Biochemist: A loop histidine on our target, a DUF1694 domain-containing protein from Bacillus thermotolerans, is contacted by both chains of an antibody Fv.

The target sequence is: MRRLKLVFEQLTDTSPIEPQEYLGMHREQIEGVLTAKQIYKEQGKKEVEGWVSLIKEGEMRLSSDLDYTYLTPYIHLAIQYHIPYLLVDHDESETNVGLVVAHSRPVDKRSIWLQEENQLS

The starting Fv is: VH: QVQLQESGPGLVKPSETLSLTCTVSGGSVSRGIWSWIRQPPGKGLEWIGYIADIGVTSYNPSLKSRVTISVDTAKNQFSLNLNSVTAADTAVYYCARLELLKDSSGRNGSSFDVWGQGTPVTVSS VL: DIVMTQSPLSLPVTPGEPASMSCRSSQSLLLPNGSNYLDWYLQKPGQSPQLLIYLASTRASGVSDRFSGSGSGTNFTLKISRVEAEDVGVYYCMQSNKPPRTFGPGTKVDIK

Structural biologist: The structures and binding changes all come from computer prediction, not laboratory measurement. HC and LC mark the antibody's heavy and light chains, each numbered sequentially. Every design is built on, and compared with, the best so far, which we call the template.

Biochemist: Does HC S110H enhance binding to the target?

Structural biologist: No, predicted binding is about the same. HC Ser110, in CDR-H3, already hydrogen-bonds to that histidine, target His82, through both backbone and side chain. The new ring preserves this bonding, packs against target Ile79 and His82, and hydrogen-bonds to the Ile79 backbone. The extra contacts bring no evident gain, so serine stays.

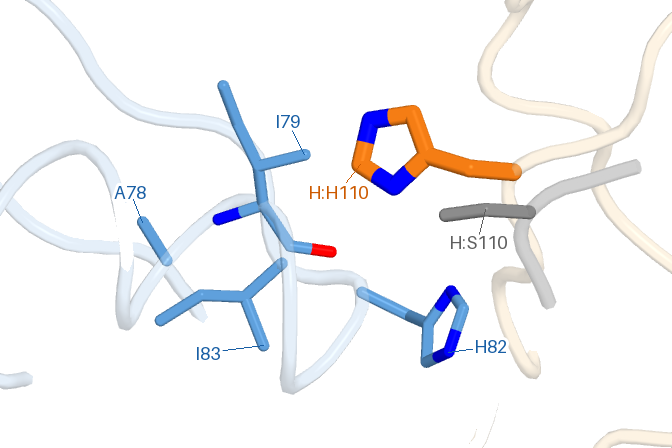
HC S110H, with the old side chain gray, the new one orange, and target Ala78, Ile79, His82 and Ile83 blue. Here and below, any dashes link polar atoms that lie close in one sampled model; only those that persist from model to model count as bonds in the text.

Biochemist: Would you classify binding with HC V56Y as increased, decreased or unchanged?

Structural biologist: Decreased, in the prediction. HC Val56, in CDR-H2, nestles against target Tyr68, Ile75 and His76, and its backbone hydrogen-bonds to Tyr68. Tyrosine retains only the Ile75 contact and picks up target Thr72. A large ring probably fits this helical surface less well than a compact aliphatic group. We keep valine.

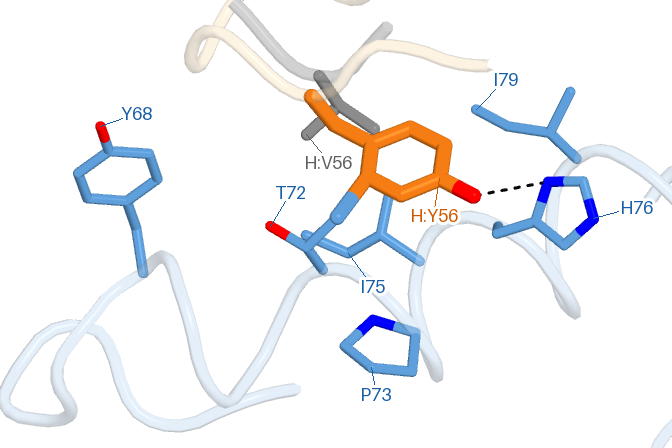
HC V56Y with nearby target residues, including Tyr68, Thr72, Ile75 and His76.

Biochemist: What happens if we go with LC S96T?

Structural biologist: Nothing much; modelled binding is roughly unchanged. This CDR-L3 residue hydrogen-bonds to target His82 through its backbone, which threonine does too. The template keeps serine.

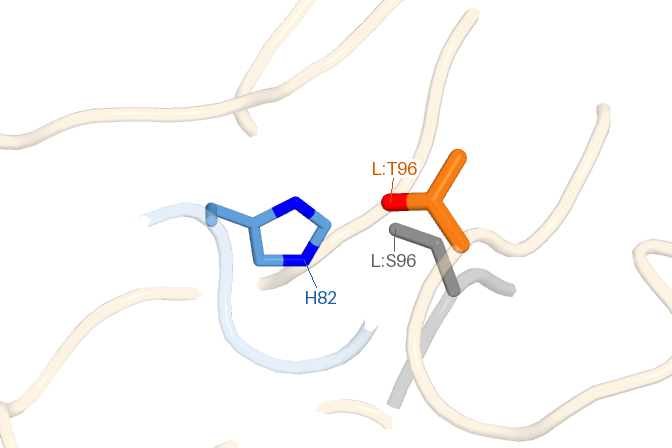
LC S96T beside target His82.

Biochemist: Characterise the outcome of HC R107K.

Structural biologist: Essentially unchanged predicted binding. HC Arg107, in CDR-H3, sits near target Lys56, a potentially repulsive pairing. Lysine only grazes that residue but is still positive. HC Val56 also stops packing against target Tyr68 and His76, and LC Asn33 against target Ile55, with no apparent net cost. Arginine stays.

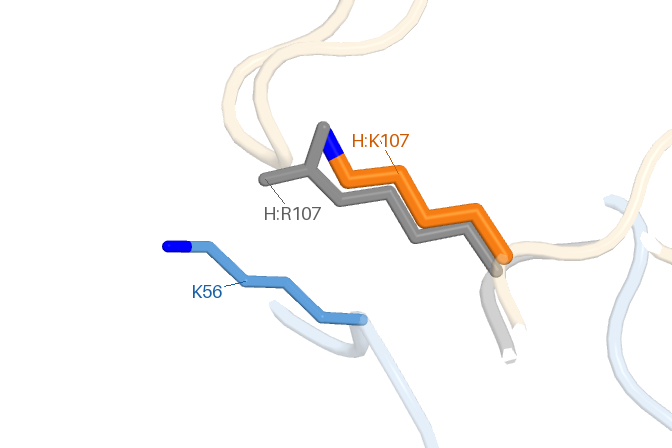
HC R107K beside target Lys56.

Biochemist: Tell me if HC G106L compromises binding.

Structural biologist: Yes, it is predicted to. HC Gly106, in CDR-H3, just brushes target Lys56 and Glu57. Leucine presses against Glu57, while LC Asn33 loses its packing with target Ile55. That loss is tolerated with HC R107K, so I suspect instead that a greasy side chain suits this charged patch poorly, or that the loop needs glycine's flexibility. We retain glycine.

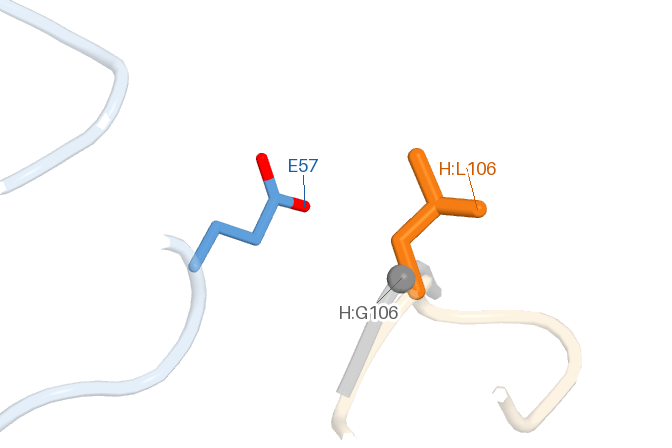
HC G106L beside target Glu57.

Biochemist: Does HC S105R leave binding intact?

Structural biologist: Yes, and predicted binding improves, making this the new template. At this CDR-H3 position, serine and arginine alike make only glancing contact with target Glu57. Elsewhere, HC Ile54 gains packing against target Leu87. Longer-range attraction between arginine and the glutamate may help, but no salt bridge appears, and the local contacts don't explain the gain.

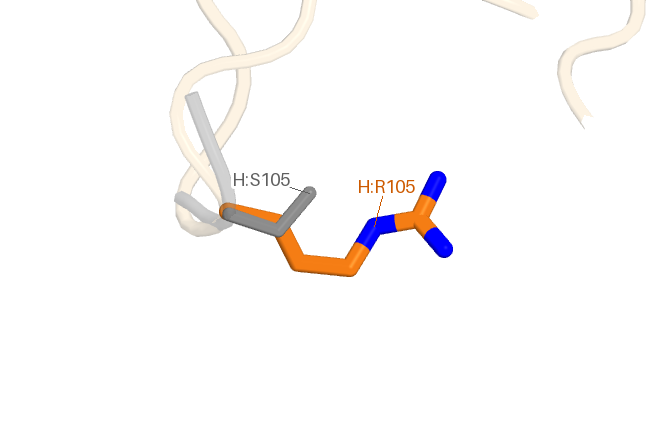
HC S105R, with no target residue close enough to be drawn.

Biochemist: Does adding HC S58L enhance binding?

Structural biologist: Yes, computed binding is stronger. HC Ser58, in CDR-H2, hardly reaches target His76, whereas leucine packs against it, plausibly because a longer nonpolar side chain can cover the ring. HC Val56 gives up its own His76 contact, but HC Ile33 gains target Val7 and Phe8, and HC Leu100 also gains Phe8. Some benefit may therefore come from hydrophobic packing farther away. The template now carries HC S105R/S58L.

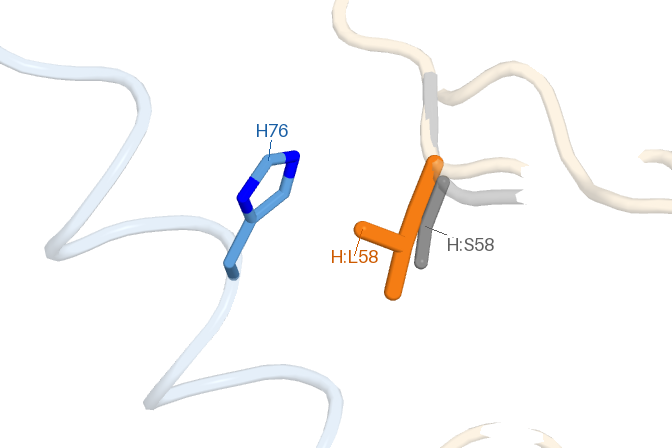
HC S58L beside target His76.

Biochemist: Classify the effect of LC R101Q: is binding increased, decreased or unchanged?

Structural biologist: Unchanged, as modelled. LC Arg101, in CDR-L3, skims target Ile79 and His82, and glutamine makes no lasting target contact. HC Ser110 gains packing against target His82, while HC Ile33 loses target Val7 and Phe8. These shifts may offset each other or simply matter little. The mutation isn't carried forward.

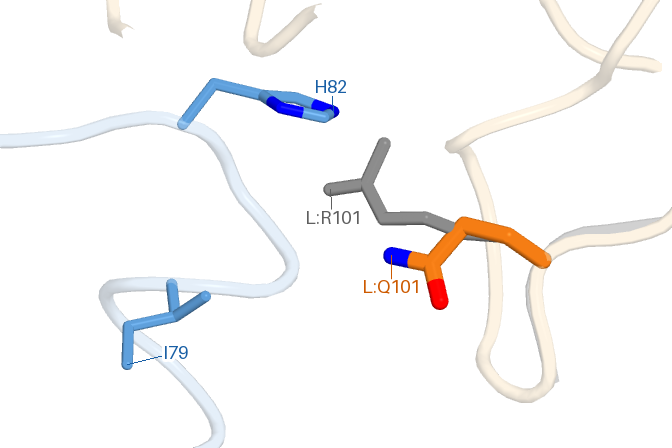
LC R101Q with target Ile79 and His82.

Biochemist: What happens to binding with HC I54E?

Structural biologist: It is expected to stay much the same. In the current template, HC Ile54 of CDR-H2 only lightly touches target Ile75 and Leu87. Glutamate lies against target Tyr68, while HC Ile33 and Leu100 lose target Phe8. Tolerating a charge suggests that this position isn't tightly buried. Isoleucine remains.

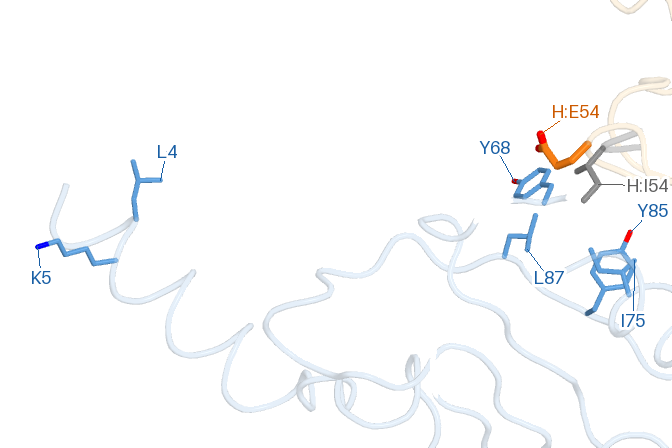
HC I54E with nearby target residues, including Tyr68, Ile75, Tyr85 and Leu87.

Biochemist: How would you characterise HC Y50P?

Structural biologist: Severely impaired predicted binding. HC Tyr50, in CDR-H2, rests against target Ile79. With proline, the complex cannot be placed reliably, so I can't describe new contacts. Proline removes the aromatic surface, restricts the backbone and lacks an amide hydrogen, so it may disturb both the packing and the shape of CDR-H2. Tyrosine stays.

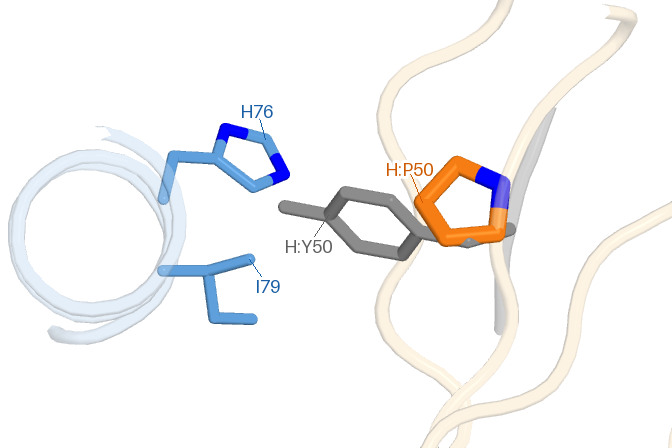
HC Y50P laid onto the template's pose, with target His76 and Ile79.

Biochemist: Tell me whether HC D53I compromises binding.

Structural biologist: No, predicted binding holds about level. HC Asp53, in CDR-H2, hydrogen-bonds to target Tyr85 in the starting design, but in this template it leans on target Val7. Isoleucine does likewise, and its greater hydrophobicity brings no evident advantage. We keep aspartate.

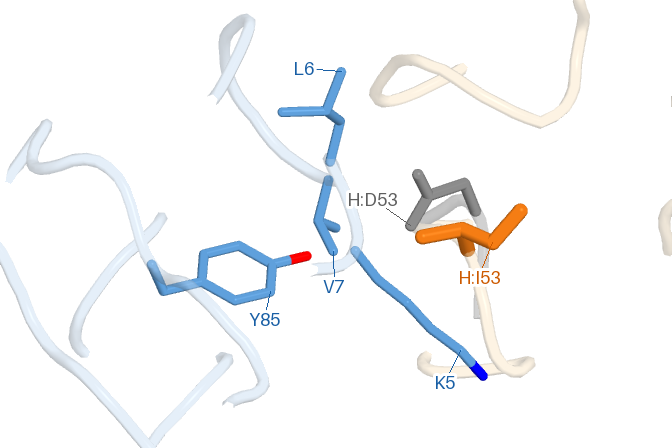
HC D53I with target Lys5, Leu6, Val7 and Tyr85.

Biochemist: Does HC S30T leave binding intact?

Structural biologist: Yes, essentially untouched in the prediction. HC Ser30, in CDR-H1, scarcely meets target Lys5, and threonine has no consistent partner. The position seems too peripheral for an added methyl to matter, and the template stands.

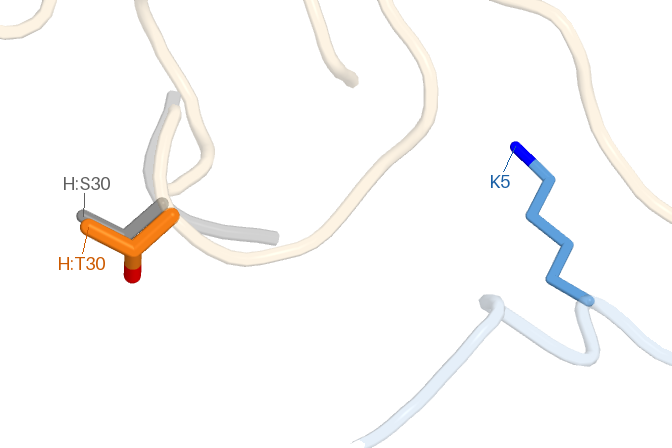
HC S30T beside target Lys5.

Biochemist: Does LC S96T enhance binding on the current template?

Structural biologist: No, modelled binding is again unaltered. The backbone hydrogen bond to target His82 persists, and LC Asn33 regains packing against target Ile55 without a clear benefit. Serine is retained.

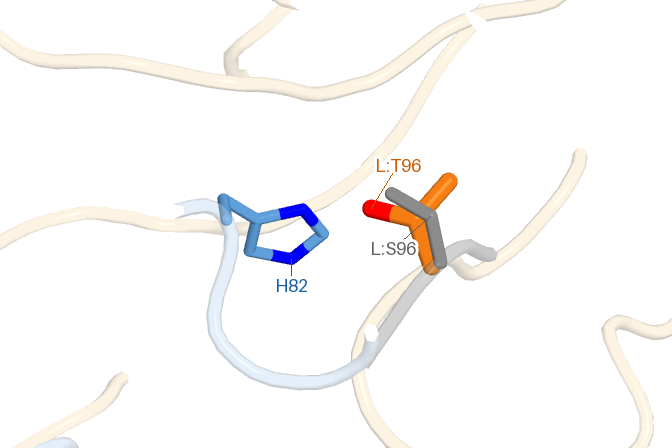
LC S96T on the updated template, beside target His82.

Biochemist: Is binding increased, decreased or unchanged with HC D53S?

Structural biologist: Unchanged, by prediction. Aspartate's packing against target Val7 disappears, and serine finds no stable replacement. Since aspartate, isoleucine and serine fare alike, neither the charge nor that contact appears essential. The template stays as it is.

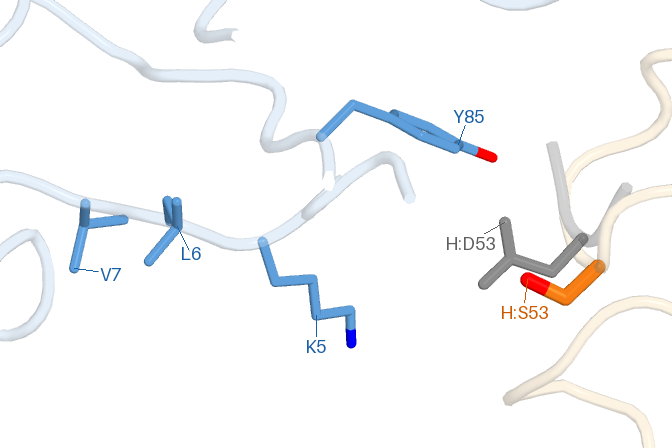
HC D53S with target Lys5, Leu6, Val7 and Tyr85.

Biochemist: And what happens if we go with HC I33W?

Structural biologist: Very little changes in computed binding. HC Ile33, in CDR-H1, packs against target Val7, Phe8 and Ile79. Tryptophan keeps Ile79 but trades the others for packing and a hydrogen bond with target Tyr85. It looks like an even exchange, so isoleucine stays.

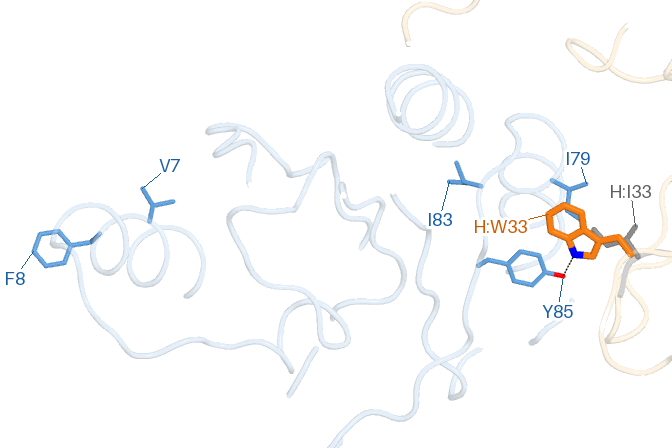
HC I33W with target Val7, Phe8, Ile79, Ile83 and Tyr85.

Biochemist: Which design is best overall?

Structural biologist: HC S58L/S105R, which is predicted to bind far better than the starting Fv and has a confidently modelled interface.

Its sequence is: VH: QVQLQESGPGLVKPSETLSLTCTVSGGSVSRGIWSWIRQPPGKGLEWIGYIADIGVTLYNPSLKSRVTISVDTAKNQFSLNLNSVTAADTAVYYCARLELLKDSRGRNGSSFDVWGQGTPVTVSS VL: DIVMTQSPLSLPVTPGEPASMSCRSSQSLLLPNGSNYLDWYLQKPGQSPQLLIYLASTRASGVSDRFSGSGSGTNFTLKISRVEAEDVGVYYCMQSNKPPRTFGPGTKVDIK

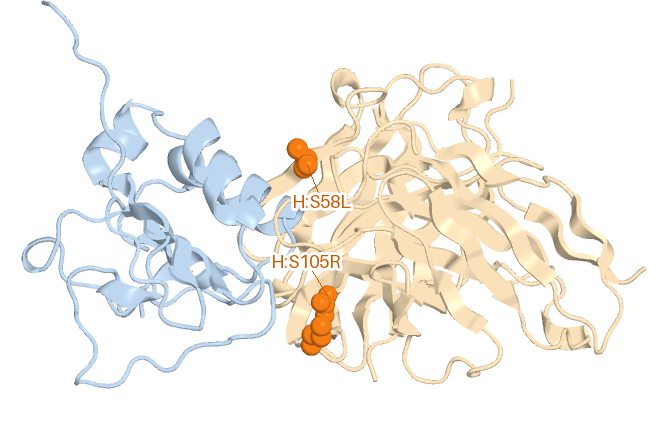
The final complex, with the target pale blue, the binder pale orange, and the HC Leu58 and Arg105 side chains as orange spheres.

Biochemist: So what does this target want from a binder?

Structural biologist: The predictions favor nonpolar cover along the target helix: compact HC Val56 on Ile75, HC Leu58 on His76, HC Ile33 and aromatic HC Tyr50 on Ile79, LC Pro99 on Gln80, and LC Leu31 on Tyr81. Just beyond it, target His82 receives packing from HC Leu100 and LC Tyr37, and hydrogen bonds from HC Ser110 and the LC Ser96 backbone. Polar LC Asn33 holds the target backbone at Ser53 and Ile55. Several of these positions are never mutated, so their importance is inferred from contacts alone.

Near target Glu57, the predictions prefer arginine to serine at HC 105, and glycine to leucine at HC 106. They argue against a bulky ring at HC 56 and, most strongly, proline at HC 50. HC 30, 53 and 54 and LC 96 and 101 tolerate the substitutions tried without improving. Larger rings at HC 33 and 110 make new contacts for no predicted gain, so a new contact alone is not enough reason to keep a mutation.